A nanobody against ribosome-binding factor A

How does a binder grip a loop that sets greasy side chains and exposed backbone right beside a run of acids? It has to cover the nonpolar surface, find partners for the backbone and accommodate the charge, all within a few residues. That is the problem posed by this site on ribosome-binding factor A from Gammaproteobacteria.

Here is the target: MSTNSRLKRINEQLRQELSMLIRKEITDPRAMLVSITLVETVRDFSQAKVYVTYLGPDEERQEIIDLLHEYGPEFRRQLGKILRLRTIPRFHFVYDDLLEKSNAITSLITEAIRSDEQKAKEHPSEETSHSEFEDESKN

And here is the starting nanobody: QVQLVESGGGLVQAGGSLRLSCAASGFTISIGFMAWYRQAPGKEREWVAAIFASGGITKYADSVKGRFTISRDNAKNTVYLQMNSLKPEDTAVYYCYVKDGGDYWGQGTQVTVSA

The predicted pose of the binder on its target:
Amino acid sequence: MSTNSRLKRINEQLRQELSMLIRKEITDPRAMLVSITLVETVRDFSQAKVYVTYLGPDEERQEIIDLLHEYGPEFRRQLGKILRLRTIPRFHFVYDDLLEKSNAITSLITEAIRSDEQKAKEHPSEETSHSEFEDESKN
Amino acid sequence: QVQLVESGGGLVQAGGSLRLSCAASGFTISIGFMAWYRQAPGKEREWVAAIFASGGITKYADSVKGRFTISRDNAKNTVYLQMNSLKPEDTAVYYCYVKDGGDYWGQGTQVTVSA
């Protein structure tokens, strides 16, 4: 198994566990509007960049990032009990601008589809919904 | 361009119910994220409930879970907040909110719950 594949698995595990800890440990209800999109851990496991999105108002964005950083030590303490890693990385939470760029592109595509669907309005199709998985662990 | 108009607030006794409406224009609610927030006097604005574009997935703050229901009517481009078993601590101005490339707020509707 390549080093790249191992890091990818660890990054996904950290994403899942941090997502659960954010909901479990943070008392601010806005934590329910936070999603982790990507985790990038350095090879020596000293640090990990954690990309997040927040569906609340943009003016709260920095406050949410600061809140996540405030909980960083507690997240590491809990992960030390869960993960079999020699070193639990220090987390750097950053906002994921790529999700907003993707939403802008989606809006443009949606407007084009709306124009085309005026011609095919008599055939409404089944809708497929998609949401991020929410990790659940035994409480 | 995006406009949100709330209605349905008022005075109600504890244990009662109210239904809030938020009519949207310049925004298609079937493809957007919408939420309700509230702000009590002297307190920070807090998130109450959210409905996601895809299939009506909903989330609630713990303080209202089981009592409040967010829903939408795509034909009327309107989102609703059904509030049951109201408590005095639910007293606040309720704001409709949309995130669509930016933050859009309604003007707010007052809900007052008396003991």

Numbering is sequential along each chain, with no antibody scheme applied. All structures and effects on binding are computed predictions, not laboratory measurements.

At the start, the binder's F33 and F52 lie against target L55, while its Y37, Y97 and W105 meet target P57. Binder K99 and D103 engage target D58, and framework W47 covers target M32 and L33. We compare each mutant with the best design so far, which we call the template.

1. We begin with I31V+I57Y+D103G, and predicted binding is weaker. In the template, neither isoleucine makes steady contact, but CDR3 residue D103 rests on target P57 and D58 and hydrogen-bonds to the D58 backbone. Glycine has no side chain to offer there, a plausible cause, though the mutant has no reliable pose to inspect.

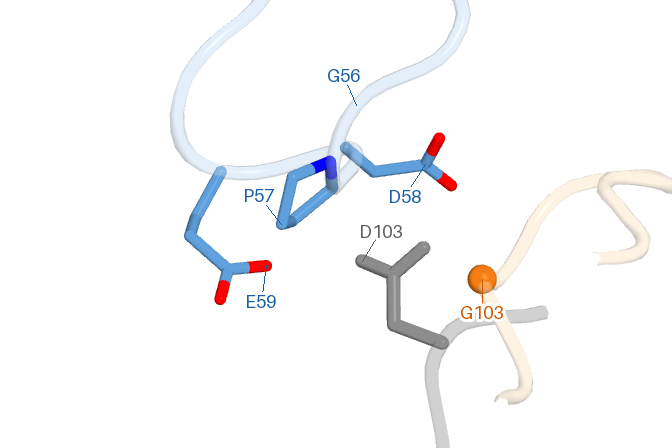
D103G beside target G56 to E59, with the old side chain in gray, the new residue in orange and the target in blue. Here and below, any dashes link polar atoms that lie close in one sampled model; the discussion ignores those that don't recur across predictions.

2. S54K+D103V is expected to reduce affinity. The binder's S54, in CDR2, has no steady partner to lose. Valine at 103 removes a like charge near target D58, but it cannot accept a hydrogen bond, which may matter more. Again the placement is uncertain.

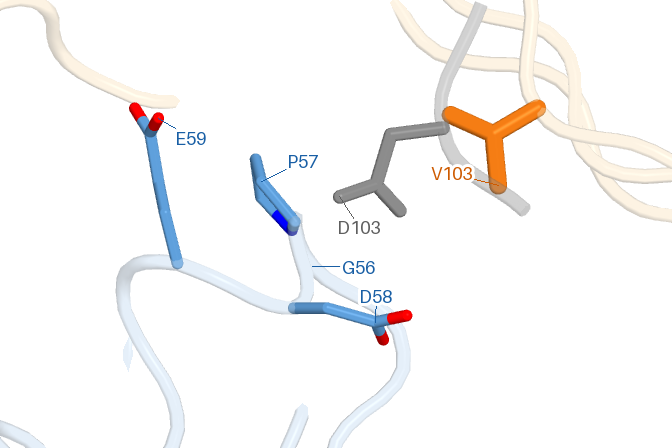
D103V laid onto the template's pose, near target P57 and D58.

3. With I57Y+Y97F+K99R, the predicted effect is negative. CDR3 residues Y97 and K99 both hydrogen-bond to the backbone of target G56, and K99 forms a salt bridge with target D58. Phenylalanine drops the hydroxyl, and arginine reshapes the charged tip. Without a dependable pose, we cannot divide the blame.

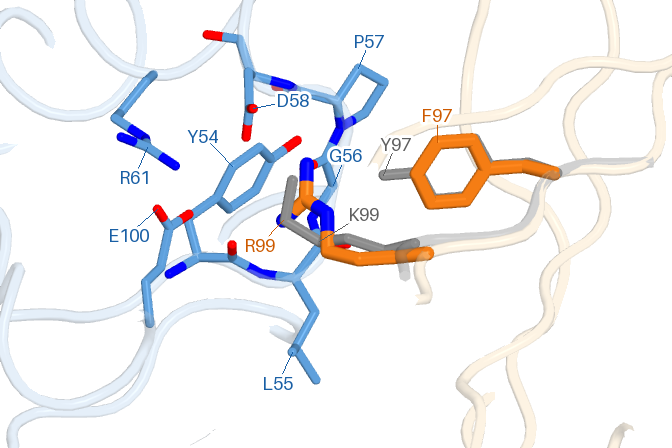
K99R and Y97F laid onto the template's pose, around target L55 to D58 and R61.

4. D100I leaves predicted affinity about the same. This CDR3 aspartate has no steady target contact, so there is little to lose. The isoleucine mutant cannot be placed with confidence, and we keep the template.

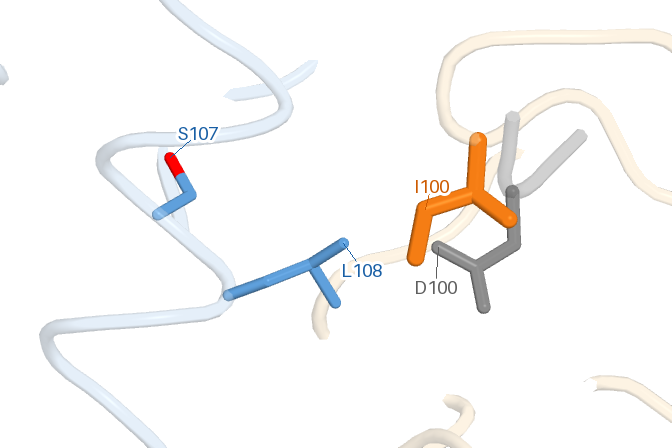
D100I near target S107 and L108.

5. I29L+F33N+F52R is predicted to bind worse. The binder's I29 has no steady partner, but both phenylalanines, in CDR1 and CDR2, cover target L55. Making both polar at once probably strips that leucine of its nonpolar cover, although no trustworthy pose confirms it.

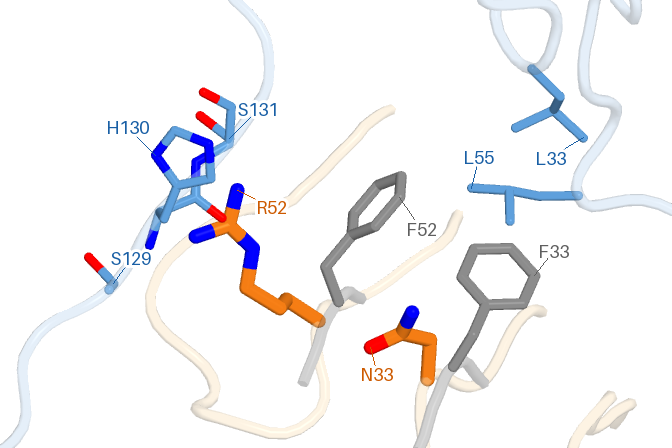
F52R and F33N laid onto the template's pose, by target L33 and L55.

6. For I57L+D103E, predicted affinity is lower, and the pose is unresolved. The binder's I57 has no steady contact. Glutamate keeps the charge of D103 but adds a carbon, so perhaps reaching the backbone of target D58 takes exactly the aspartate's length. The accompanying edit leaves that unproven.

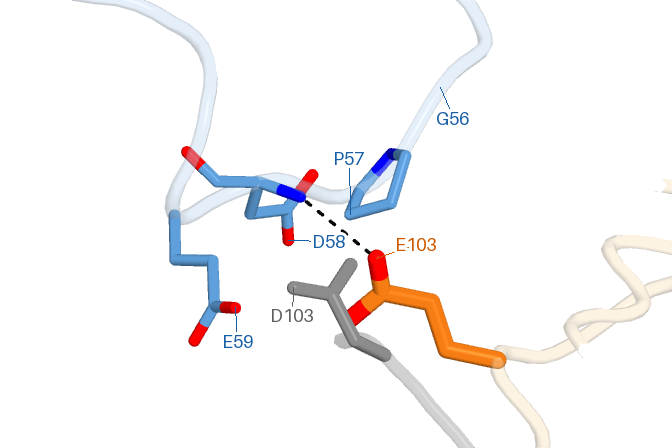
D103E beside target P57, D58 and E59.

7. T28V+G32N+F33D is expected to enhance affinity greatly. CDR1 now engages a target helix: V28 packs against T110 and E111, N32 hydrogen-bonds to S107, and the unchanged I31 meets T106. Binder D33 still touches target L55, now joined by A35 and a hydrogen bond from Y37 to the L55 backbone. Some contacts with target P57 and E60 go. The added foothold on the helix likely explains the gain, though no single edit can claim it. This becomes the template.

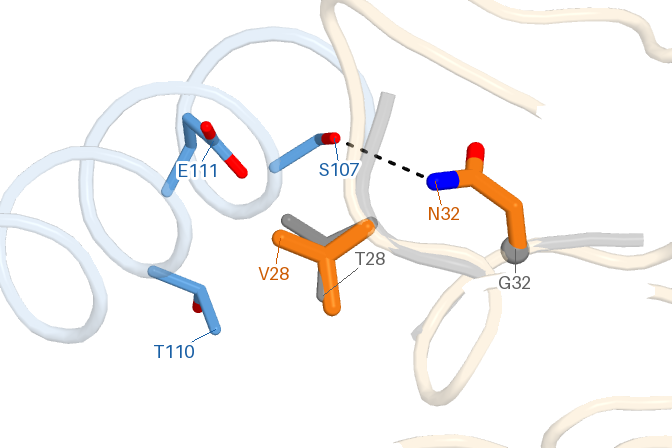
T28V and G32N, with the old binder laid onto the new pose, against target S107, T110 and E111.

8. Y97S makes predicted binding much weaker, with no reliable pose. The tyrosine lies across target L55 and G56 and hydrogen-bonds to the G56 backbone. Serine keeps a hydroxyl but has neither the reach nor the bulk. This lone edit shows that position 97 matters, probably for filling space against the loop.

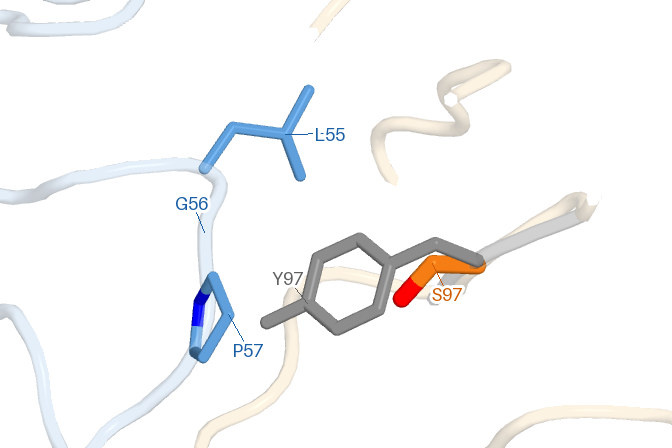
Y97S laid onto the template's pose, over target L55, G56 and P57.

9. For F52I+Y97K, the predicted effect is strongly negative. The binder loses one ring from target L33 and L55, and another from L55 and G56. Lysine would bring a charge to this largely nonpolar patch, a likely liability, but we have no firm pose and the two edits are confounded.

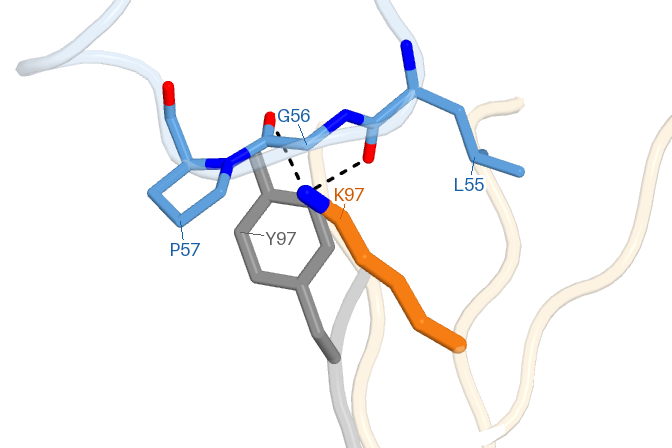
Y97K next to target L55, G56 and P57.

10. D100Q is predicted to bind better. In this template, the aspartate only grazes target N103, A104 and S107, whereas glutamine settles against A104. A longer, uncharged side chain seems to suit that small nonpolar spot on the helix. We carry Q100 forward.

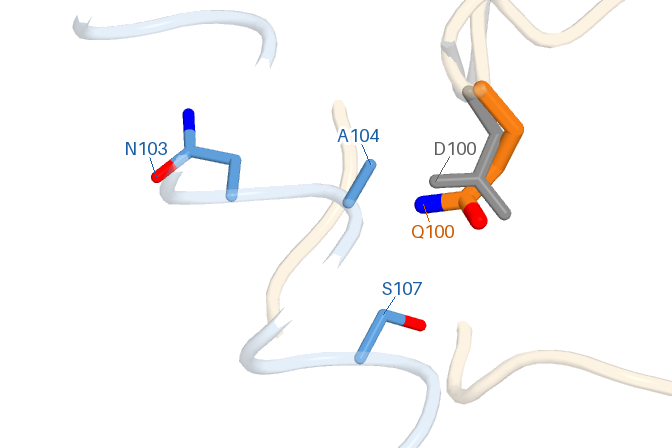
D100Q facing target N103, A104 and S107.

11. K59V+Y97L produces no appreciable change in predicted affinity. In CDR2, valine keeps the packing on target M32, shedding both a backbone hydrogen bond there and a like charge near target R23. Leucine at 97 still packs on target G56 but loses the hydrogen bond and the L55 contact. Gains and losses may cancel, yet here a sizeable nonpolar residue can stand in for tyrosine. The template stays.

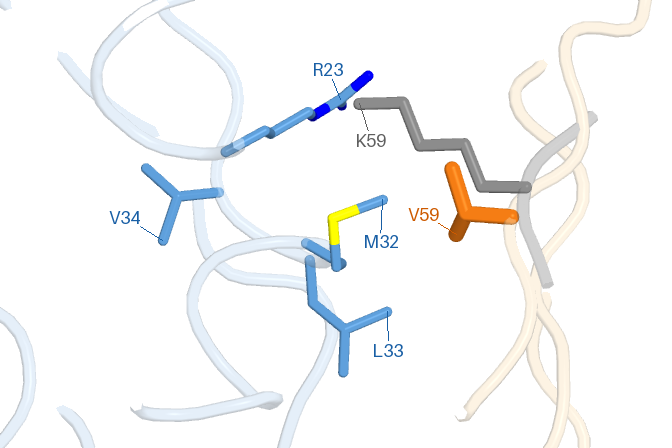
K59V among target R23, M32, L33 and V34.

12. With V28N+K59S+G102E, predicted binding is weaker. Asparagine loses all of V28's contacts with target S107, T110 and E111, and binder I31 slips off S107. Serine at 59 gains a hydrogen bond to target R23 but gives up M32, while E102 finds no steady partner. Lost packing at both ends of the interface is a reasonable reading.

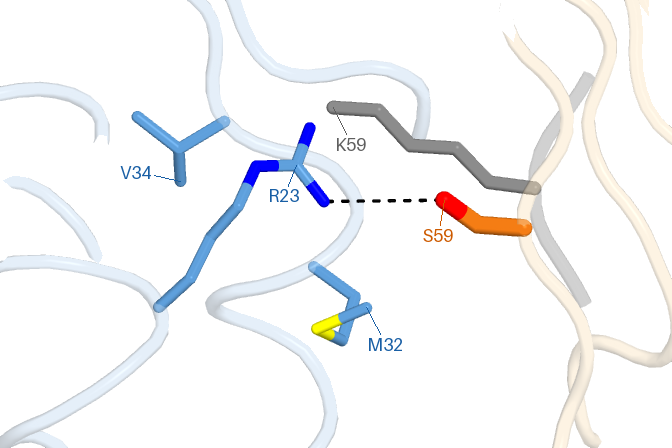
K59S near target R23, M32 and V34.

13. F27N+K99S+D103Y is expected to reduce affinity sharply. The binder's F27 only brushes the helix, but K99 and D103 hold the backbone of target G56 and D58. Serine cannot form the salt bridge, and tyrosine is far larger than aspartate. These CDR3 edits are the likelier culprits, though the pose is undetermined.

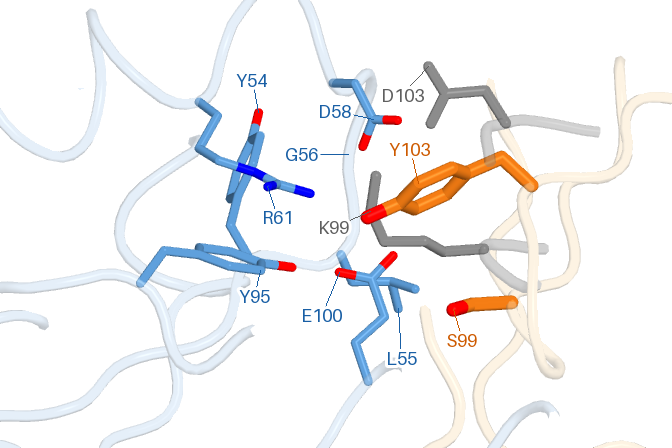
D103Y and K99S laid onto the template's pose, around target G56, D58 and E100.

14. M34F has an essentially neutral predicted effect. Old and new CDR1 side chains alike hardly reach target L55, so the ring adds little. A hydrogen bond appears between binder Q100 and target S107 without evident benefit, and we keep methionine.

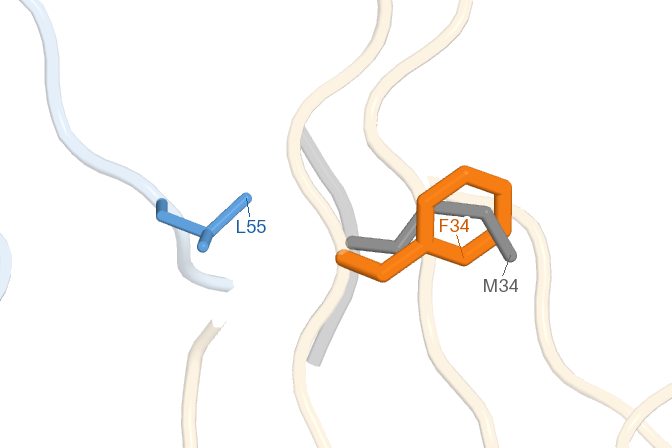
M34F near target L55.

15. For I31L+A35Y+K99I, predicted affinity is far lower, and no convincing pose emerges. Leucine changes the shape that fits target T106 and S107. Tyrosine may be too big where A35 meets target L55, and isoleucine cannot make K99's hydrogen bond or salt bridge. Any of these could contribute.

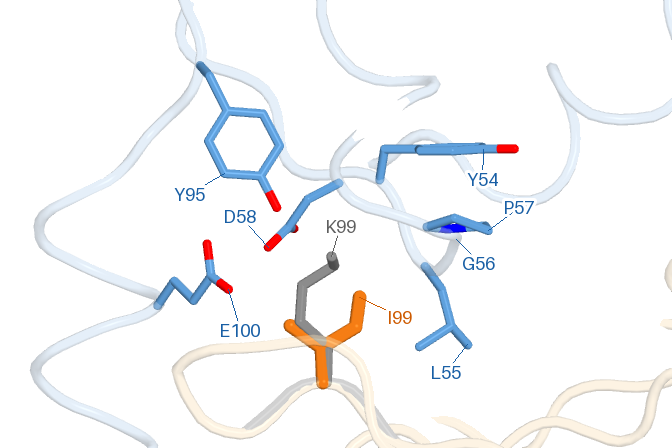
K99I laid onto the template's pose, beside target G56, D58 and E100.

16. With S54E+Q100I, the predicted effect is positive. Binder position 54 makes no steady contact before or after, and isoleucine packs on target A104 as glutamine did. Binder K99 gains a salt bridge with target E100, while V28 loses target E111. A nonpolar partner may suit A104, and its neutrality in mutant 4 could reflect a CDR1 not yet seated on the helix. Still, we cannot separate it from S54E, and both are kept.

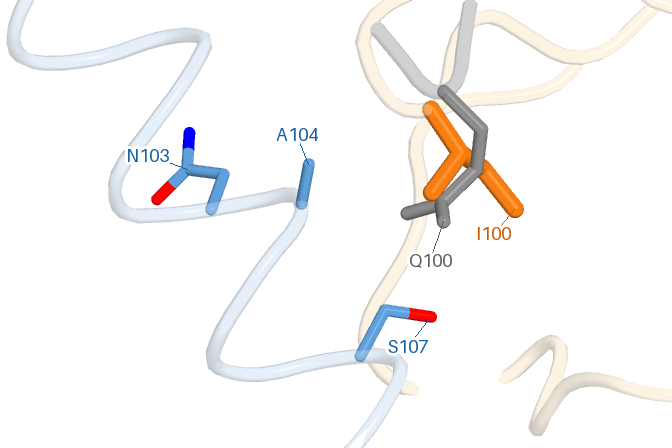
Q100I facing target N103, A104 and S107.

That last template is our best design, carrying T28V+G32N+F33D+S54E+D100I. It has a confidently modelled interface and is predicted to bind far better than the start.

Its sequence is: QVQLVESGGGLVQAGGSLRLSCAASGFVISINDMAWYRQAPGKEREWVAAIFAEGGITKYADSVKGRFTISRDNAKNTVYLQMNSLKPEDTAVYYCYVKIGGDYWGQGTQVTVSA

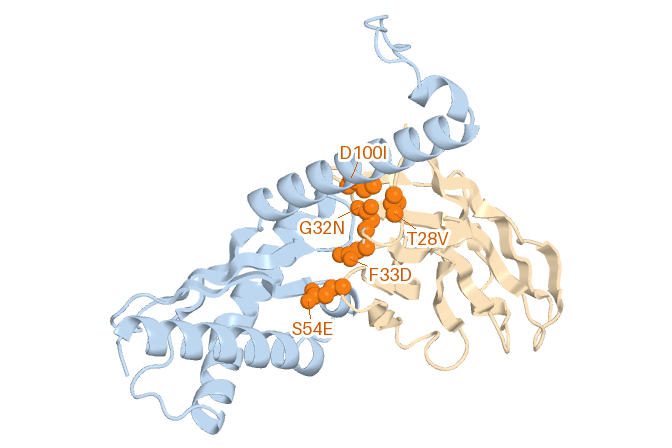
The final complex, with the target in pale blue, the binder in pale orange and side chains that differ from the start as orange spheres.

So what does this target want? The predictions favor a binder that holds the L55 to D58 loop and the helix from A104 to T110 together. On the helix, they favor compact nonpolar side chains at binder positions 28 and 31, a hydrogen-bonding residue such as asparagine at 32, and an uncharged residue at 100 to cover target A104.

On the loop, they favor a bulky uncharged residue at binder position 97, preferably keeping tyrosine, with F52 and a small A35 against target L55. Position 33 accepts aspartate in the improved CDR1. Binder K99 and D103 supply polar contacts, and every mutant altering either has weaker predicted binding, though always alongside other edits. Framework Y37, R45, W47 and W105 complete the surface, with position 59 packing on target M32.

The predictions argue against a tiny or charged residue at 97, against giving up the packing at 28 and 52, and against removing D103 merely because it sits near another acid. Its backbone hydrogen bond and close fit appear to be worth that price.